Scientist: The target is the transcriptional antiterminator Rof from Gammaproteobacteria incertae sedis: MSDDYTPIDCGLYSRFEVAIMHRCRLRLSWSDVTGTAHIDTVMPLDLETREGSEYLIAESSLGDAIRLRLDLITSFDPVDECIE

The starting minibinder is: QRLLSPEELRRRFERFLRRLARYFRRAVAEGRLSRAEALRAFEQEVGIEELAAVFGIPREEFYEAFQREVLRLQ

Predicted complex (target, then binder):
Amino acid sequence: MSDDYTPIDCGLYSRFEVAIMHRCRLRLSWSDVTGTAHIDTVMPLDLETREGSEYLIAESSLGDAIRLRLDLITSFDPVDECIE
Amino acid sequence: QRLLSPEELRRRFERFLRRLARYFRRAVAEGRLSRAEALRAFEQEVGIEELAAVFGIPREEFYEAFQREVLRLQ
């Protein structure tokens, strides 16, 4: 099994947790495993660790469930105001 | 906006703490950080105040729980 996942830093991990807990949509950019770049506005739903890799579980703008490896996400911006 | 149950909030908090502790414990075991540096990184990088608010716990409790996890690194 490849172990090429690199854990993201805890500050970034924390920002995902906050966004999930506030139900803030995110504009994400990421590379898929083939190297293709993607941009979408997603609803982040949860974080998952599986076989040593960490993933964001989200709903795409088209309503599809997606799983994104955290170290492949290249940028994100919250697009909703979070609850004060 | 929907609120999570107290049980779900506690579950997510504990999961979050375990991930942070594993991350910092590995950094210390591999010699990339001292124990003191790990604590400072937690304090400076994690956003304790915002996370405590999100999880619905006092800031002091969050800080003390994390210190306990970091201080127990082997």
């Amino acid at each position: 099994m490849s172990d090429d996942y690199t854990p993201i830093d805890c500050g970034l991990y924390s920002r995902f947790e906050v966004a999930i807990m506030h139900r803030c949509r995110l504009r994400l950019s990421w590379s898929d495993v083939t190297g293709t770049a993607h941009i979408d506005t997603v609803m982040p739903l949860d974080l998952e660790t599986r076989e040593g890799s960490e993933y964001l579980i989200a709903e795409s703008s088209l309503g599809d469930a997606i799983r994104l490896r955290l170290d492949l996400i290249t940028s994100f911006d919250p697009v909703d105001e979070c609850i004060e | 906006q929907r609120l999570l149950s107290p049980e779900e909030l506690r579950r997510r908090f504990e999961r979050f703490l375990r991930r942070l502790a594993r991350y910092f414990r590995r950094a210390v075991a591999e010699g990339r950080l001292s124990r003191a540096e790990a604590l400072r990184a937690f304090e400076q990088e994690v956003g304790i105040e915002e996370l405590a608010a999100v999880f619905g716990i006092p800031r002091e409790e969050f800080y003390e729980a994390f210190q306990r996890e970091v201080l127990r690194l082997q």

Colleague: All structures and binding effects here are computed, not measured.

Scientist: The first mutant carries Arg2Lys in the binder's opening loop, Leu20Met and Tyr23Asp in helix 1, and Glu50Asp in helix 3. On the target, the original residues respectively graze Arg23, touch Cys10, cover Pro7, Asp9 and Cys10, and meet Val18. True or false: this boosts predicted affinity.

Colleague: False; predicted affinity goes down, so the starting design remains our reference, the best so far. Lys2 and Met20 keep the old contacts, but Asp23 and Asp50 lose theirs. The short aspartates may cover too little surface, though no substitution can be singled out.

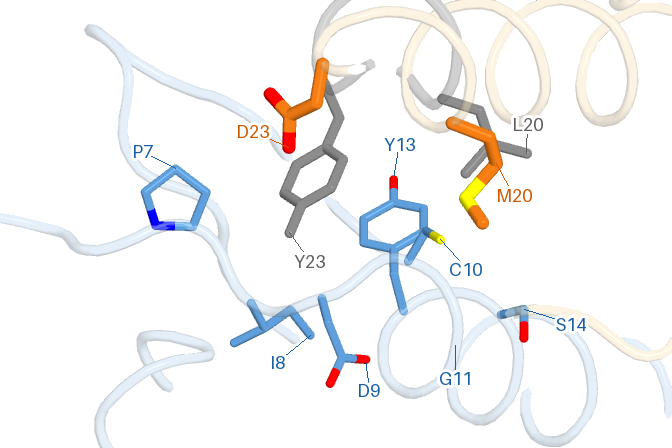
Tyr23Asp and Leu20Met, with old side chains gray, new ones orange, and target residues, including Pro7, Asp9 and Cys10, blue. Throughout, dashed lines are the polar contacts of just the one model drawn; the text follows the consensus of the predictions, so the two can differ.

Scientist: Binder Arg12, in helix 1, touches target Met21 and forms a salt bridge with target Asp46. True or false: Arg12Ala weakens predicted binding.

Colleague: True, it is predicted to become far weaker, and the mutant cannot be placed reliably on the target. Alanine probably lacks both the charge and the reach this site favors.

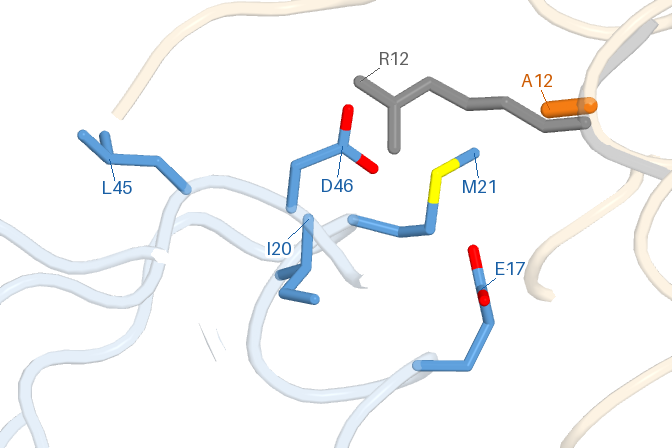
Arg12Ala laid onto the reference pose, near target Glu17, Met21 and Asp46.

Scientist: Take Arg12Phe with Phe16Leu. Phe16, also in helix 1, lies against target Tyr13, Ser14 and Glu17. Tell me plainly whether the pair helps or harms.

Colleague: It harms predicted binding. Phe12 touches target Ile20 and Met21 but cannot form the salt bridge, and Leu16 retains only target Tyr13. Either loss could contribute.

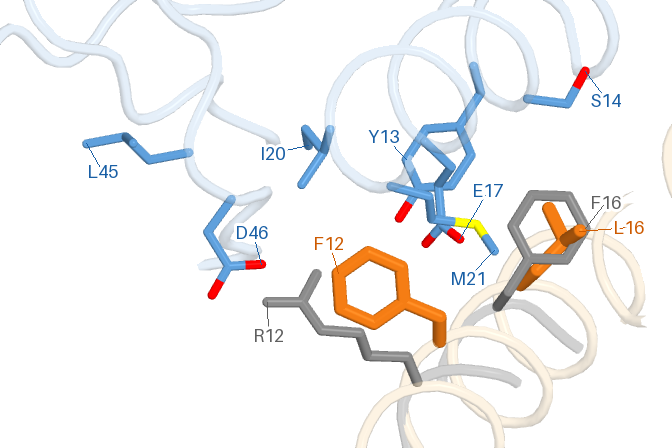
Arg12Phe and Phe16Leu near target Tyr13, Glu17, Ile20, Met21 and Asp46.

Scientist: True or false: Arg12Met, at that same site beside target Met21 and Asp46, would raise affinity.

Colleague: False; computed affinity falls sharply, and no dependable binding arrangement emerges. Small, aromatic and flexible neutral replacements all appear in poorer mutants, which suggests that arginine's charge matters.

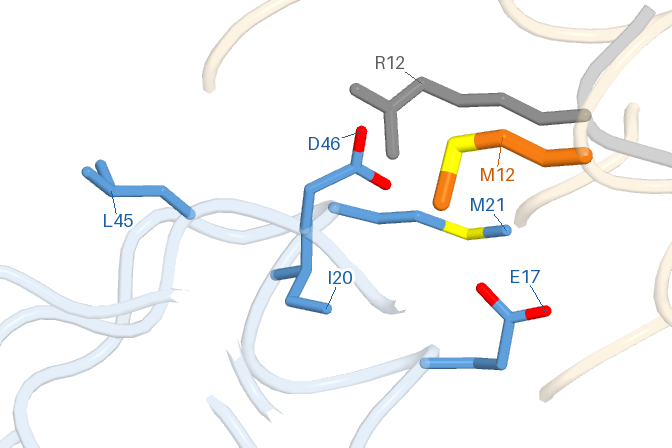
Arg12Met near target Glu17, Met21 and Asp46.

Scientist: Next come Leu3Tyr and Leu20Gln. Leu3, in the loop, has no lasting target contact, while Leu20 touches target Cys10. True or false: these make a weaker binder.

Colleague: False, it is predicted to bind more strongly, and it becomes the reference. Gln20 still touches target Cys10 and adds hydrogen bonds to its backbone and to target Ser14. Tyr3 only brushes target Arg23. An amide finding polar partners is the likelier explanation, but the substitutions are not tested separately.

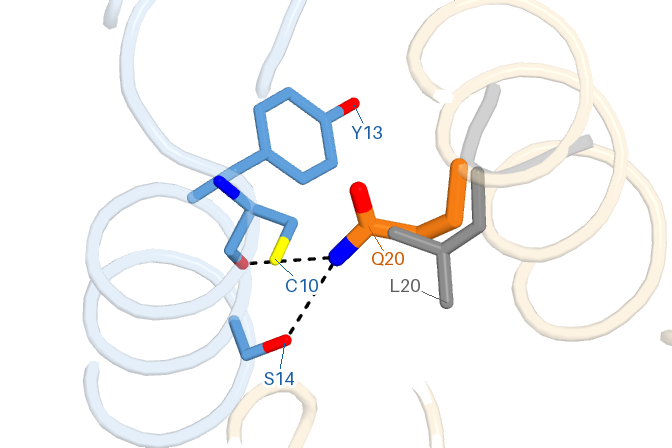
Leu20Gln near target Cys10, Tyr13 and Ser14.

Scientist: Now Gln1Asn, Leu4Phe, Arg15Lys and Glu45Gln. In the reference's loop, Gln1 has no steady partner and Leu4 touches target Met21. Arg15, in helix 1, pairs with target Asp46 and hydrogen-bonds to the target's Leu47 backbone. Glu45, in helix 2, touches target Cys10 near the similarly charged Asp9. Does the set help or harm?

Colleague: It helps modelled binding, and all four carry forward into the reference. Asn1 hydrogen-bonds to the backbone of target Met21, while Phe4, Lys15 and Gln45 keep their predecessors' partners, without the like charge near Asp9. Binder Tyr3 also gains target His22, and binder Arg12 gains target Met21 and a salt bridge to Glu17. The loop may sit more snugly, though the credit belongs to the set.

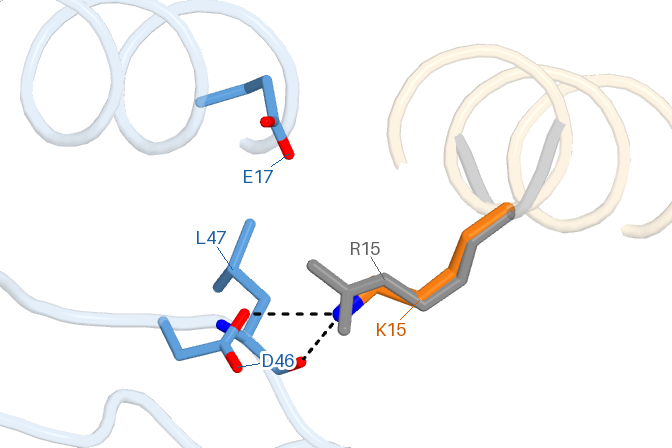
Arg15Lys near target Glu17, Asp46 and Leu47.

Scientist: Consider Tyr3Phe, Phe16His, Tyr23Leu and Ala53Arg. Tyr3 touches target His22 and Arg23; Phe16 meets target Tyr13, Ser14 and Glu17; Tyr23 covers target Pro7, Asp9 and Cys10. Ala53, in helix 3, has no regular target contact. True or false: affinity rises.

Colleague: False; predicted affinity stays level, and the reference stands. His16 keeps its neighbors and adds hydrogen bonds to target Ser14 and Glu17, but Phe3 retains only Arg23, Leu23 only Pro7, and Arg53 finds no partner. Gains and losses may cancel.

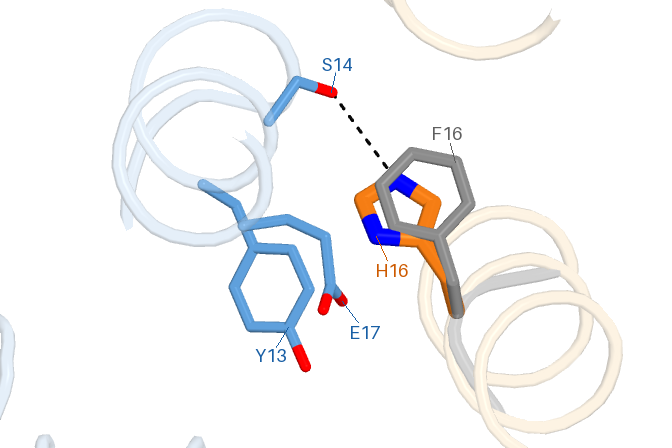
Phe16His near target Tyr13, Ser14 and Glu17.

Scientist: True or false: replacing just those two tyrosines, through Tyr3Phe and Tyr23Met, weakens binding.

Colleague: False; computed binding barely shifts, so neither is kept. Phe3 holds target His22 and Arg23, and Met23 reaches target Pro7 and Cys10. Neither tyrosine hydroxyl seems essential.

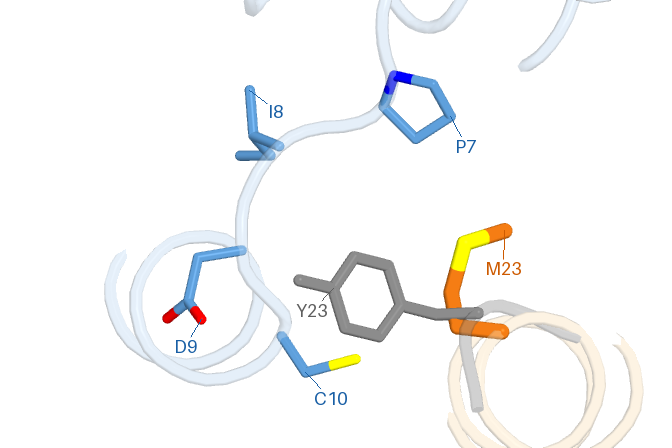
Tyr23Met near target Pro7, Asp9 and Cys10.

Scientist: Phe4Tyr changes the ring against target Met21, and Tyr23Glu the ring over target Pro7, Asp9 and Cys10. Plainly, do they help or harm?

Colleague: Neither, really, in the prediction, and the reference is unchanged. Tyr4 keeps Met21 and hydrogen-bonds to target Arg23, while binder Asn1 loses its hydrogen bond, perhaps an even trade. Glu23 still touches Pro7 and Cys10, unlike the earlier aspartate, so reach may count for more than charge there.

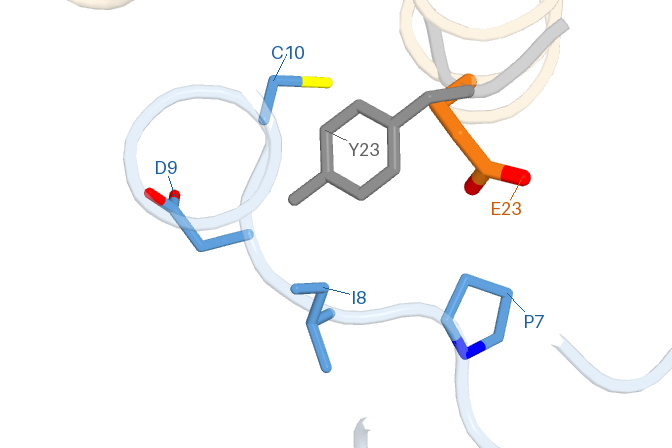
Tyr23Glu near target Pro7, Asp9 and Cys10.

Scientist: True or false: Phe4Gly, at the contact with target Met21, plus Phe16Tyr, against target Tyr13, Ser14 and Glu17, would boost affinity.

Colleague: False; expected affinity drops. Tyr16 keeps those contacts and adds a hydrogen bond to Ser14, but Gly4 loses Met21, and binder Asn1 and Tyr3 lose contacts too. A looser loop is a plausible cause, although Tyr16 could share the blame.

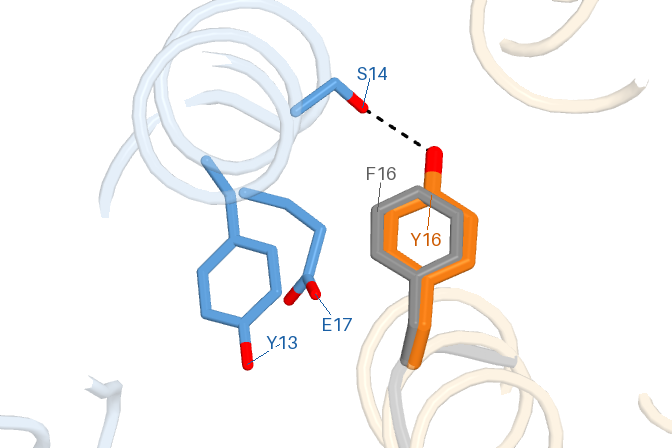
Phe16Tyr near target Tyr13, Ser14 and Glu17.

Scientist: True or false: Phe16Glu alone, facing those same three target residues, makes a weaker binder.

Colleague: True, predicted binding weakens. Glu16 touches target Tyr13 and Glu17 and hydrogen-bonds to Ser14, but it puts a negative charge beside Glu17. Binder Gln20 also loses its bond to the target's Cys10 backbone. Repulsion probably outweighs the new hydrogen bond.

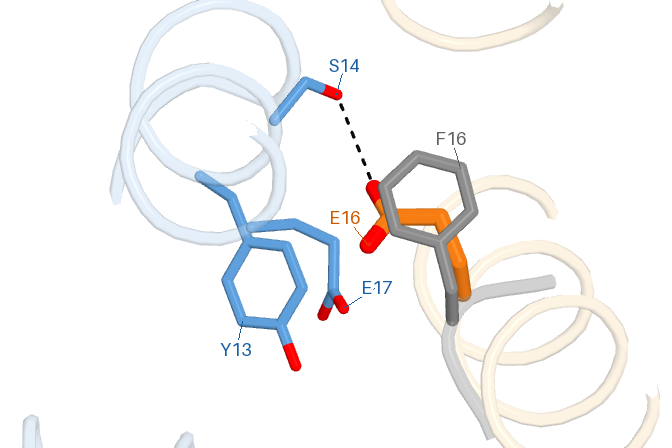
Phe16Glu near target Tyr13, Ser14 and Glu17.

Scientist: What about Phe4Ile with Lys15Met? Phe4 rests on target Met21, and Lys15 engages target Asp46 and the Leu47 backbone. Help or harm?

Colleague: They harm predicted binding greatly, leaving no trustworthy pose from which to read contacts. Methionine cannot supply lysine's salt bridge or donate a side-chain hydrogen bond, which may explain it, but branched isoleucine might also disturb the loop.

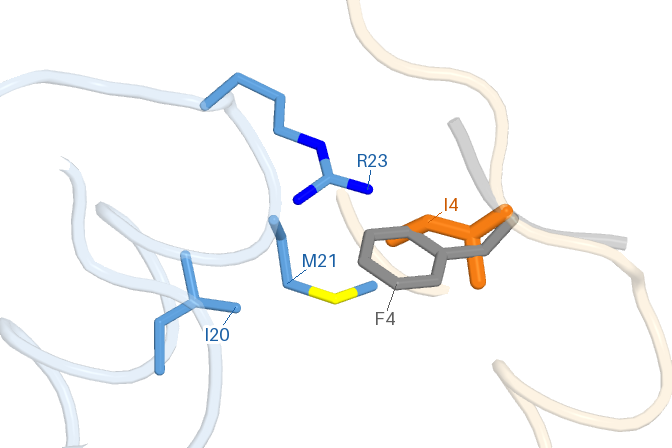
Phe4Ile laid onto the reference pose, near target Ile20, Met21 and Arg23.

Scientist: Binder Gln45 touches target Cys10. True or false: the reversal Gln45Glu would increase affinity.

Colleague: False; modelled affinity stays level, and Gln45 remains. Glu45 keeps that contact despite the like charge of target Asp9 nearby. This suggests Glu45Gln contributes little to the earlier four-substitution gain.

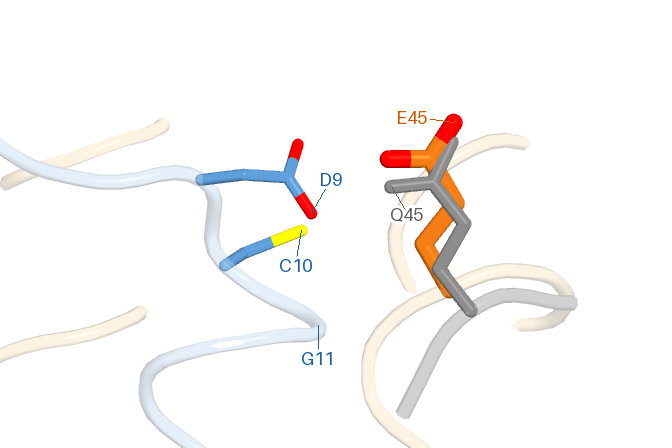
Gln45Glu near target Asp9, Cys10 and Gly11.

Scientist: True or false: Phe16Gln, removing the ring against target Tyr13, Ser14 and Glu17, weakens binding.

Colleague: False; predicted binding hardly moves, and the reference keeps Phe16. Gln16 touches Tyr13 and Glu17 and hydrogen-bonds to the latter. Glutamine resembles glutamate in shape, so the glutamate penalty probably comes from charge rather than the missing ring.

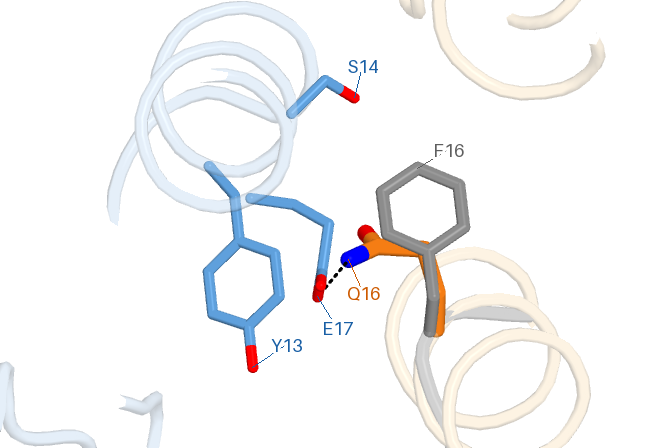
Phe16Gln near target Tyr13, Ser14 and Glu17.

Scientist: Binder Leu17, in helix 1, makes no sustained contact with the target. Tell me plainly whether Leu17Met helps or harms.

Colleague: It helps computed binding, and this mutant becomes the reference. Met17 has no steady target partner either, while binder Tyr23 loses target Pro7 and binder Gln45 loses target Cys10. The contacts do not explain the gain.

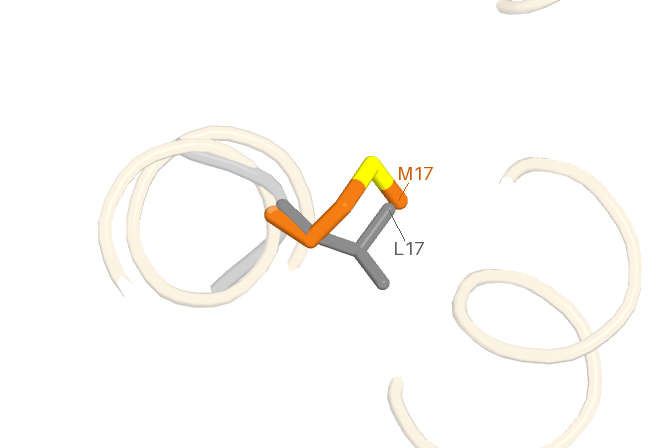
Leu17Met, with no target residue close enough to be drawn.

Scientist: Arg22, in binder helix 1, only skims target Thr49 and Glu54, and Ala53 has no consistent target contact. True or false: Arg22Ala with Ala53Pro would boost affinity.

Colleague: False; predicted affinity is about the same, so neither is adopted. Neither new residue engages the target, suggesting that both positions are peripheral.

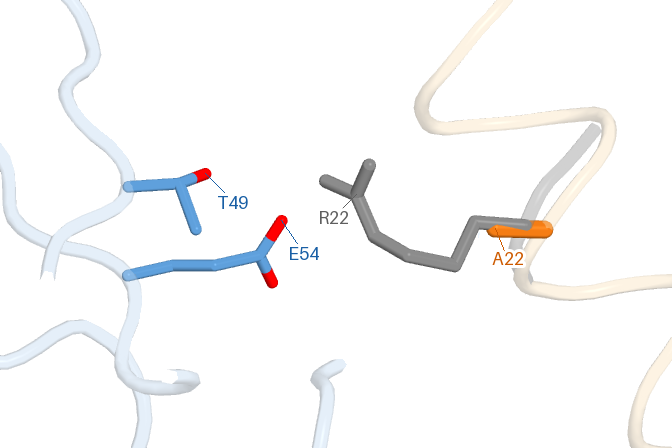
Arg22Ala near target Thr49 and Glu54.

Scientist: Which design comes out best overall?

Colleague: The one carrying Gln1Asn, Leu3Tyr, Leu4Phe, Arg15Lys, Leu17Met, Leu20Gln and Glu45Gln. It is predicted to bind far better than the start, with a confidently modelled interface.

Its sequence is: NRYFSPEELRRRFEKFMRRQARYFRRAVAEGRLSRAEALRAFEQQVGIEELAAVFGIPREEFYEAFQREVLRLQ

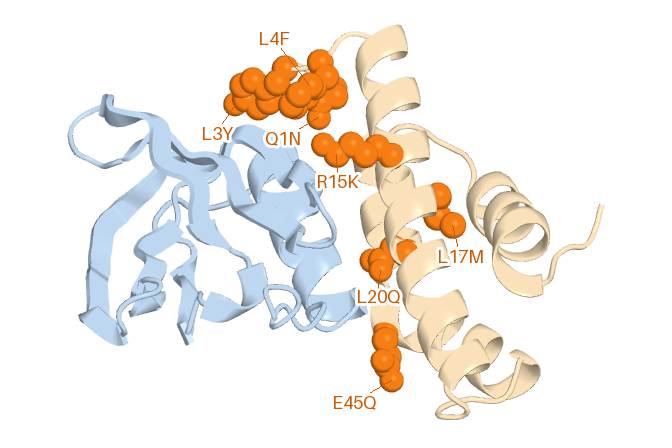
The final complex, with the target pale blue, the binder pale orange, and side chains that differ from the start as orange spheres.

Scientist: What does this target want from a binder?

Colleague: The predictions favor positive side chains along helix 1 facing the target's acids: Arg12 for Glu17 and Asp46, lysine or arginine at 15 for Asp46, and Arg19 for Glu54. The evidence is firmest at 12, while 19 is never varied. They also favor designs with glutamine at 20, bonding to target Cys10 and Ser14, and with Asn1 and aromatic residues at 3 and 4 around target Met21, His22 and Arg23.

Binder position 16 accepts phenylalanine or glutamine, and possibly histidine, while 23 seems to tolerate varied side chains that reach the target's Pro7 to Cys10 stretch. Binder Phe24 and Val46 add nonpolar cover over target Cys10, as Leu51, Val54 and Phe55 do around target Val18 and Met21, though none is varied. Binder Met17 is favored for reasons that remain unclear.

The predictions argue against a neutral residue at 12 or an acid at 16. Less certainly, because these come with other substitutions, they disfavor losing the charge at 15, glycine or isoleucine at 4, and aspartate at 23 or 50.